Designing a minibinder against bacterial ribosomal protein uS5

The target is small ribosomal subunit protein uS5 from bacteria.

Target sequence: MAGGRRFSFSVAMVIGDKKGKVGVGIGKAGDTQMAIDKAIRDAKKNMITVPMNKDSHIPHDVHTKYSSSEVMIMPAPGRGLVAGSSVRTVLEHAGVKDVTAKIFSRSKNKLNNARAAVEALKLLRKN

Starting binder: MKLIVPTPDGKIKIEIPALKLKDKDGKYIPYTHILIEPYEDGAKEPSGMYLLASKAVNGKLKVRIASVKDDKEIEEKAKELEKELENQ

Modelled complex:
Amino acid sequence: MAGGRRFSFSVAMVIGDKKGKVGVGIGKAGDTQMAIDKAIRDAKKNMITVPMNKDSHIPHDVHTKYSSSEVMIMPAPGRGLVAGSSVRTVLEHAGVKDVTAKIFSRSKNKLNNARAAVEALKLLRKN
Amino acid sequence: MKLIVPTPDGKIKIEIPALKLKDKDGKYIPYTHILIEPYEDGAKEPSGMYLLASKAVNGKLKVRIASVKDDKEIEEKAKELEKELENQ
Repeated sequence: MAGGRRFSFSVAMVIGDKKGKVGVGIGKAGDTQMAIDKAIRDAKKNMITVPMNKDSHIPHDVHTKYSSSEVMIMPAPGRGLVAGSSVRTVLEHAGVKDVTAKIFSRSKNKLNNARAAVEALKLLRKN
Repeated sequence: MKLIVPTPDGKIKIEIPALKLKDKDGKYIPYTHILIEPYEDGAKEPSGMYLLASKAVNGKLKVRIASVKDDKEIEEKAKELEKELENQ
């Protein structure tokens, strides 16, 4: 059919329990259900448990790069959650409180920023 | 859940399955946030809108549509869709 438009779907997904578990996944397909299913599998594969104290605070600063994204996450007792874009979503689903996150990259790729946040959280020491 | 999302050039059908997720230990993962970016065939950029869906423990799916480029027309259509979803 001439003039018809076809779409593909890129799905980014954050999953979590707000008790330390968080995962980020992506799926691409020509069908939304298929793209979502791929994102779910990817997020479960990359799921982590964030070390936190009983106040849901992280123990120290972490900083890393993922692809073109660079993220720093720092404890900020008493200041609430200050984070932009998809990094805030990751921290919320992990249940982390009183943190400040900065995105140093110019990338607006929401998945890369979210994955950078998860990669940074992996650097937290459990002591 | 099936959504028909209007665009300037027509409509897109989006289907979001029931999200009953469990971790490897069989425990429920109650919070999800989904970003869906439709791309026209061959496009390097999304179609100018996002579909955002969030689910809380109580099971209600909250759906919002956001514009990539602060397009007032897309935002107005998003408000209409959100209003329709509230009436379901």

All structures and effects of sequence changes here are computed, not measured.

1. We replace binder His33 to Phe, Pro38 to Met, Tyr39 to Lys and Glu40 to Asn. On the target, these strand residues touch Val14, Thr89 and His93 (His33), Phe9 (Pro38), Ser8 and Ser10 (Tyr39), and Arg5 and Phe7 (Glu40). With all four, the binder is expected to bind about as tightly. The pose shifts: Phe33 gives up the backbone hydrogen bond to target Val14 and lies against Val11, Met13 and Ile36. Met38 adds target Phe7, while Asn40 loses a salt bridge to Arg5. Gains and losses may cancel. The starting design remains the parent, on which the next mutant is built.

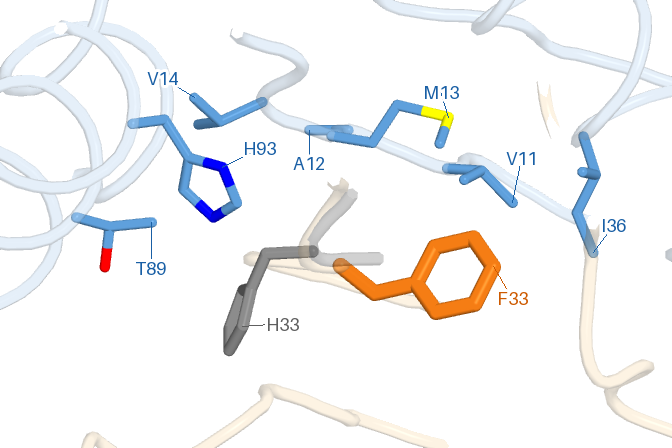
Binder His33 to Phe with target Val11, Met13, Val14, Ile36, Thr89 and His93; old side chains are gray, new ones orange and target residues blue. In every panel, a dashed line is a polar contact in that particular model; the description keeps to bonds found in a majority of the models.

2. Binder Ile16, a strand residue grazing target Ile36, goes to Leu. From what the model says, this likely has little effect on binding. Leucine only brushes target Gln33 and Ile36, so its different branching probably matters little. We keep Ile16.

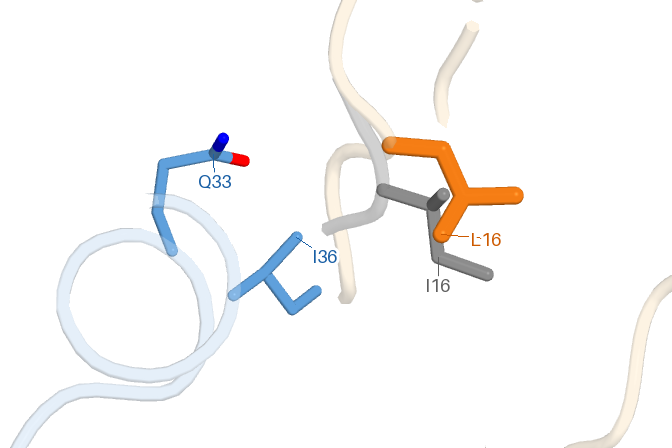
Binder Ile16 to Leu, with target Gln33 and Ile36.

3. This mutant combines Pro17 to Met, Tyr31 to Gln, Leu35 to Arg and Tyr50 to Phe. Binder Pro17 rests on target Gln33 and Ile36, Tyr31 on Gly16 through Lys18, and Leu35 on Ala12 and Lys110; Tyr50 has no consistent contact. Probably, these replacements leave the binder binding far less tightly, and we discard them. The model cannot place the mutant reliably. Arginine near target Lys110 could be repulsive, but no single replacement can be blamed.

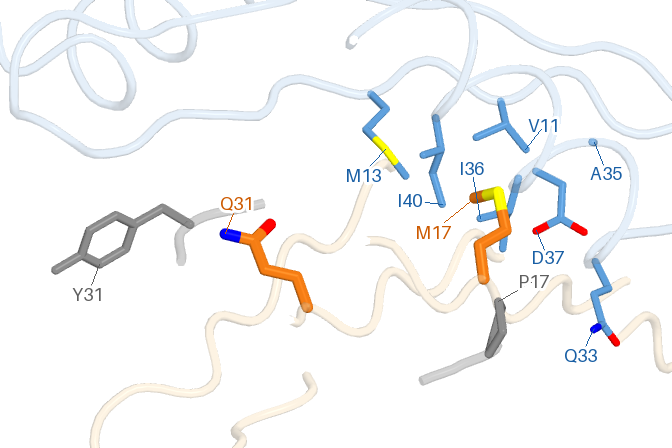
Binder Tyr31 to Gln and Pro17 to Met, laid onto the parent's pose, with target Val11, Met13, Gln33, Ile36 and Ile40.

4. Binder Ile34 lies on the neighboring target strand, against Met13. With Ile34 to Phe, the binder is expected to bind about as tightly. The ring meets the same methionine, suggesting room for a larger hydrophobic group but no reward for it. The parent stands.

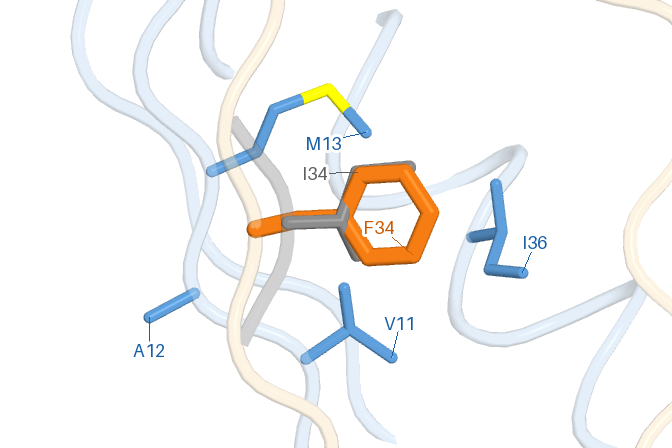
Binder Ile34 to Phe, with target Val11, Ala12, Met13 and Ile36.

5. Next is Ile29 to Leu, in a binder loop covering target Ile15, Gly16 and Met47. The model suggests that binding is essentially unchanged. Leucine keeps target Ile15 and Met47 and trades Gly16 for Lys21, so either isomer seems to cover this patch adequately. Ile29 stays.

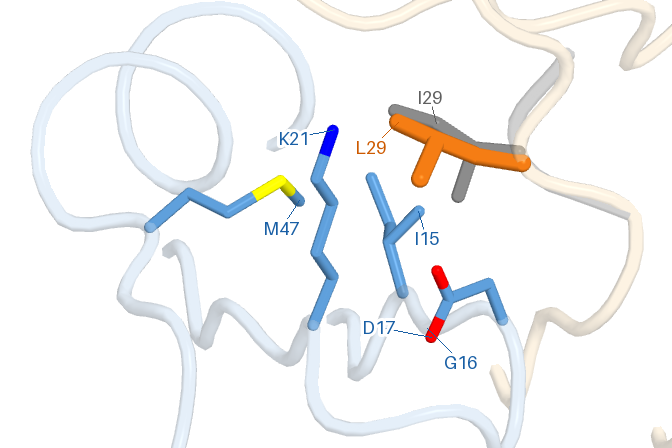
Binder Ile29 to Leu, with target Ile15, Gly16, Lys21 and Met47.

6. Binder Leu35, which hydrogen-bonds to target Ala12 backbone to backbone and leans on Lys110, goes to Ile. Probably, this leaves the binder holding about as tightly. The backbone bond survives, while the Lys110 contact and the salt bridges from binder Asp9 and Glu40 to target Arg5 disappear. Those apparently contribute little. We keep Leu35.

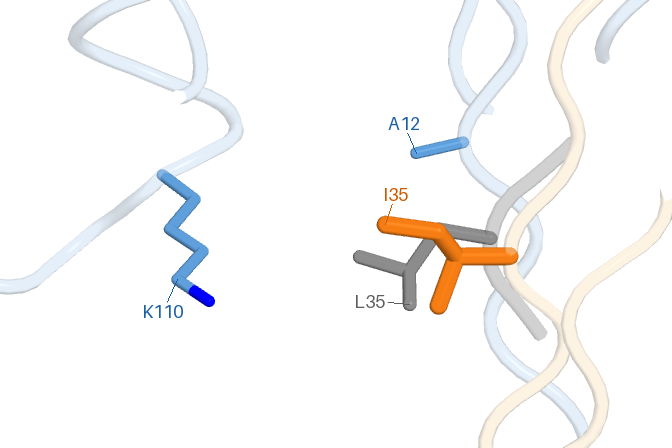
Binder Leu35 to Ile, with target Ala12 and Lys110.

7. Binder Pro38 sits within the pairing strand, against target Phe9. With Pro38 to Arg, the binder is expected to bind much more tightly. Arginine reaches both target Phe7 and Phe9, and elsewhere binder Glu86 gains a salt bridge to target Lys18. Removing proline may relax the strand, and arginine lies well against aromatic rings. However, methionine reached both rings in mutant 1 without a net gain, so either arginine offers something more or the accompanying replacements masked a benefit. This mutant becomes the parent.

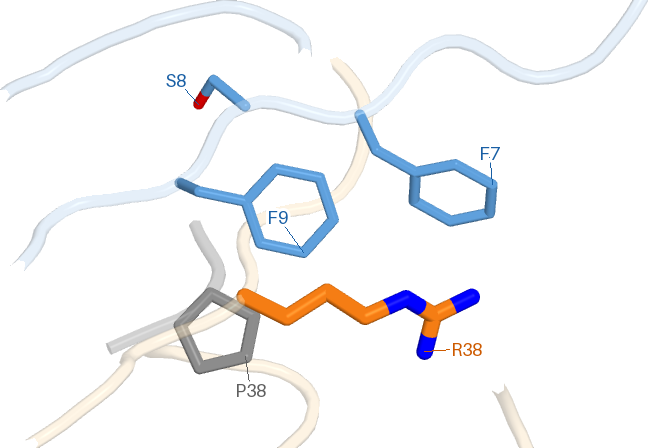
Binder Pro38 to Arg, with target Phe7, Ser8 and Phe9.

8. Binder Tyr31, which pairs with the backbone of target Gly16 and also touches Asp17 and Lys18, goes to Pro. From what the model says, this likely diminishes binding. Proline touches target Met13 instead, and the Gly16 hydrogen bond is gone. Lacking both an amide hydrogen and the aromatic ring, it probably unfastens this end of the strand. Tyr31 stays.

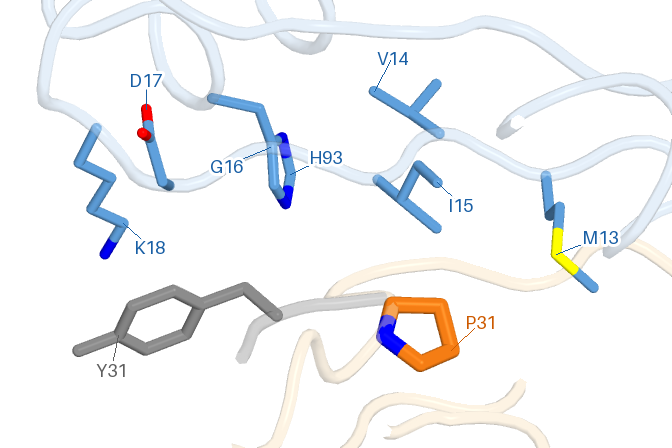
Binder Tyr31 to Pro, with target Met13, Gly16, Asp17 and Lys18.

9. Now we try Ile36 to Ser in the binder, where the isoleucine rests on target Val11. Probably, this leaves the binder binding less tightly. Serine only skims target Phe9, Ser10, Val11 and Thr32, and seems too small and polar to cover this largely nonpolar spot. The parent is unchanged.

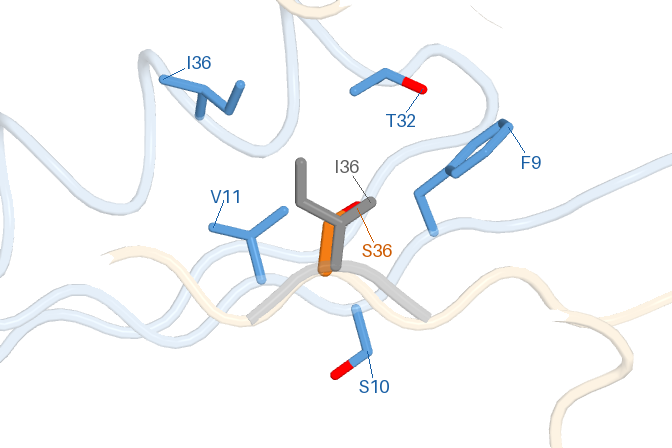
Binder Ile36 to Ser, with target Phe9, Ser10, Val11 and Thr32.

10. The same binder residue, against target Val11, goes from Ile36 to Val. With this replacement, the binder is expected to bind about as tightly. Valine preserves the contact. Taken with serine, this suggests that a branched hydrophobic side chain matters more than isoleucine's extra carbon. We keep Ile36.

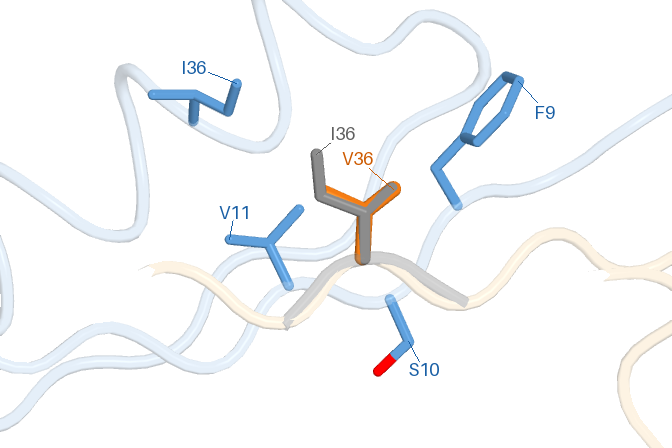
Binder Ile36 to Val, with target Phe9, Ser10, Val11 and Ile36.

11. Binder His33 pairs with the backbone of target Val14 and touches helical Thr89 and His93. The model suggests that His33 to Arg has little effect on binding. Arginine keeps the pairing and hydrogen-bonds to target Thr89, but loses His93, and the salt bridge from binder Glu86 to target Lys18 goes too. The exchange looks even, and the parent stands.

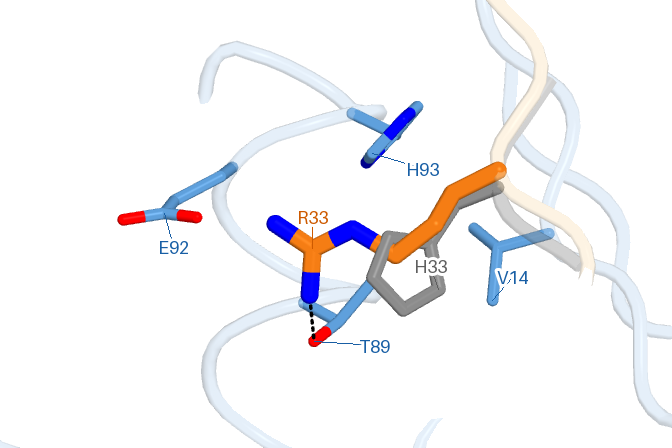
Binder His33 to Arg, with target Val14, Thr89, Glu92 and His93.

12. This mutant carries Ile14 to Ala, Tyr28 to Trp, Tyr39 to Ile and Asp41 to Glu. Binder Ile14 rests on target Thr32, Tyr28 grazes Asp17, and Tyr39 and Asp41 pair with the backbones of Ser8 and Arg6. Probably, the set leaves the binder holding about as tightly. Both backbone bonds persist, and binder Glu41 and Lys20 gain salt bridges to target Arg6 and Asp37. Ala14 hardly reaches the target and Trp28 makes no lasting contact, which may offset those gains. None is carried forward.

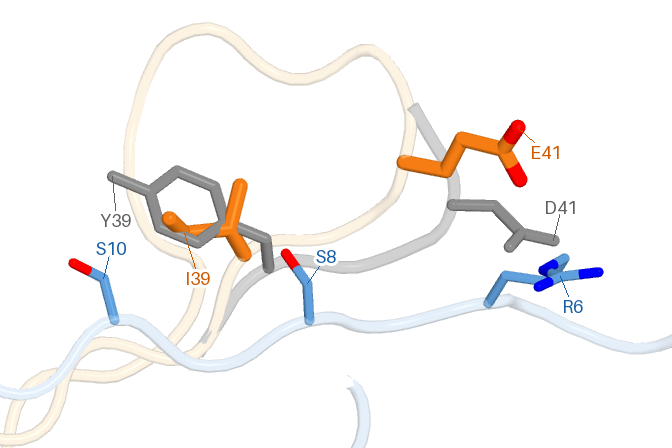
Binder Tyr39 to Ile and Asp41 to Glu, with target Arg6, Ser8 and Ser10.

13. Binder Lys22, in a loop, hydrogen-bonds through its backbone to target Lys44. With Lys22 to Asp, the binder is expected to bind about as tightly. Aspartate makes no consistent contact, but the backbone of binder Lys20 takes over the bond, so the loop apparently adapts. Lys22 stays.

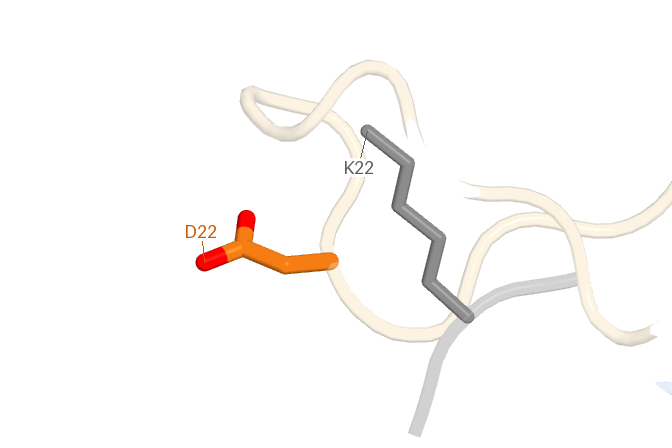
Binder Lys22 to Asp, with the parent laid onto the new pose and no target residue close enough to draw.

14. Binder Leu21, which in the parent lies against target Ile15 and Ile40, goes to Asp. From what the model says, this likely weakens binding. Aspartate leaves both isoleucines and forms a salt bridge with target Lys44. An exposed ion pair is probably poor compensation for lost hydrophobic packing. We keep Leu21.

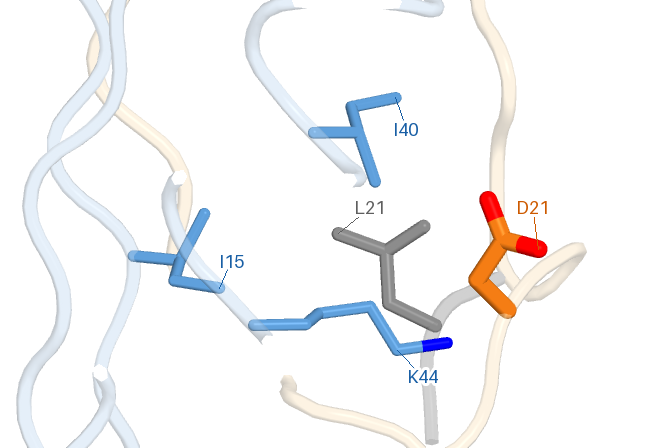
Binder Leu21 to Asp, with target Ile15, Ile40 and Lys44.

15. In the same loop, binder Leu19 just brushes target Ile36 and Ile40. Probably, Leu19 to Glu leaves the binder binding more tightly. Glutamate makes no lasting target contact, but binder Lys20 now bridges to target Asp37 and lies on Ile40, and binder Lys2 hydrogen-bonds to target Gln33. A polar residue may let the loop settle better, although both polar bonds also appeared in mutant 12 without a gain, so the contacts do not fully explain it. This becomes the parent.

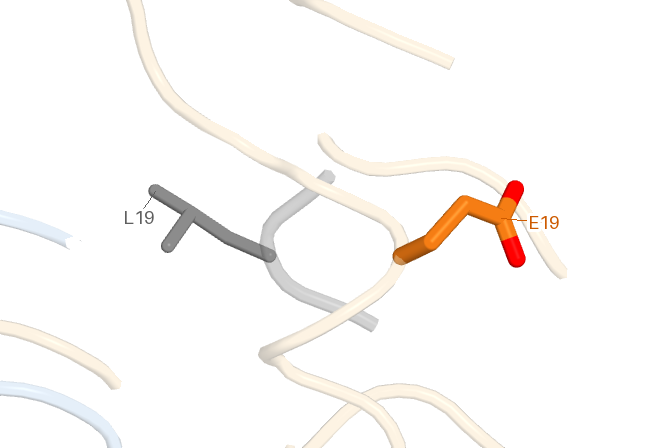
Binder Leu19 to Glu, with the parent laid onto the new pose and no target residue close enough to draw.

16. We combine Ile14 to Thr, Glu15 to Ser, Glu37 to Asn and Tyr39 to Met. Binder Ile14 touches target Thr32, Glu15 engages Thr32 and Gln33, and Glu37 and Tyr39 pair with Ser10 and Ser8. With these replacements, the binder is expected to bind less tightly. The strand pairing holds, and Asn37 even adds a hydrogen bond to target Ser10. But Ser15 loses target Thr32, and binder Lys2, Ile12 and Pro17 lose contacts with target Gln33, Phe9 and Ile36, respectively. A looser hold on the helix may be responsible, though no replacement is isolated. The parent stands.

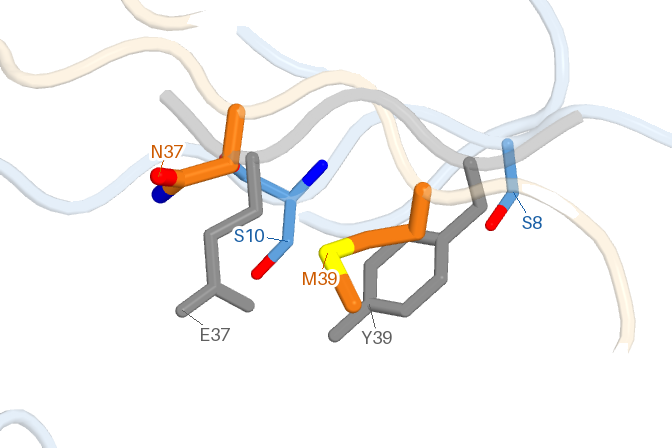
Binder Glu37 to Asn and Tyr39 to Met, with target Ser8 and Ser10.

17. This mutant has Met1 to Gly, Lys2 to Pro, His33 to Arg and Tyr39 to Lys. Binder Met1 has no consistent contact, Lys2 hydrogen-bonds to target Gln33, His33 touches Val14, Thr89 and His93, and Tyr39 pairs with Ser8. The model suggests that together they enhance binding. Gly1 stays free, Pro2 rests on target Gln33 without the hydrogen bond, and Lys39 keeps the pairing. Arg33 hydrogen-bonds to target Thr89, this time retaining His93. That may help, but arginine alone made little difference in mutant 11, so the credit belongs to the set. All four are kept.

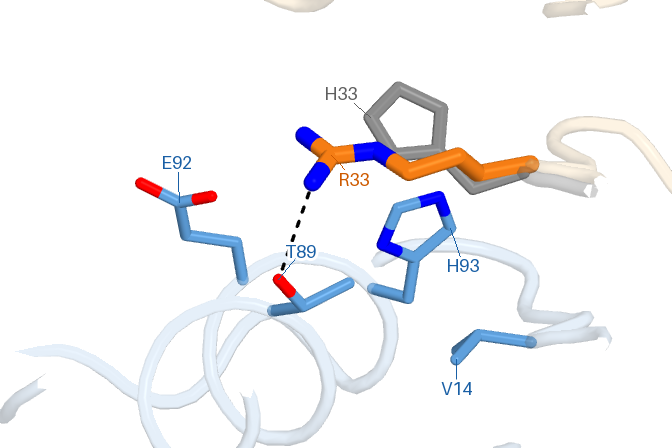
Binder His33 to Arg, with target Val14, Thr89, Glu92 and His93.

Mutant 17 is the best design overall, predicted to bind far more tightly than the start. It carries Met1 to Gly, Lys2 to Pro, Leu19 to Glu, His33 to Arg, Pro38 to Arg and Tyr39 to Lys.

Final binder: GPLIVPTPDGKIKIEIPAEKLKDKDGKYIPYTRILIERKEDGAKEPSGMYLLASKAVNGKLKVRIASVKDDKEIEEKAKELEKELENQ

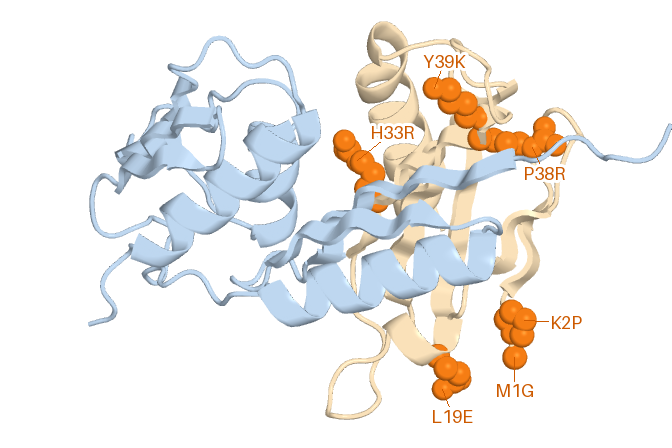
The final complex, with the target pale blue, the binder pale orange and side chains that differ from the start as orange spheres.

The predictions favor a binder that extends the target's sheet, with binder residues 31 to 41 pairing along target Gly16 back to Arg6. Along that strand they favor tyrosine at 31, a hydrophobic residue at 34 against target Met13, isoleucine or valine at 36 against Val11, and arginine at 38 over Phe7 and Phe9. Binder position 33 accepts histidine or arginine beside target Thr89, while 39 keeps its backbone bond with varied side chains.

Beside the strand, the favored designs hold the target helix from Thr32 to Lys44 through binder residues 14 to 22, with hydrophobic Leu21 on target Ile40 and glutamate at the non-contacting position 19. The predictions argue against proline at binder 31 or 38, a small polar residue at 36, and trading the packing at 21 for a salt bridge. Peripheral ion pairs often come and go with little predicted effect, so backbone pairing and nonpolar packing are the features to preserve.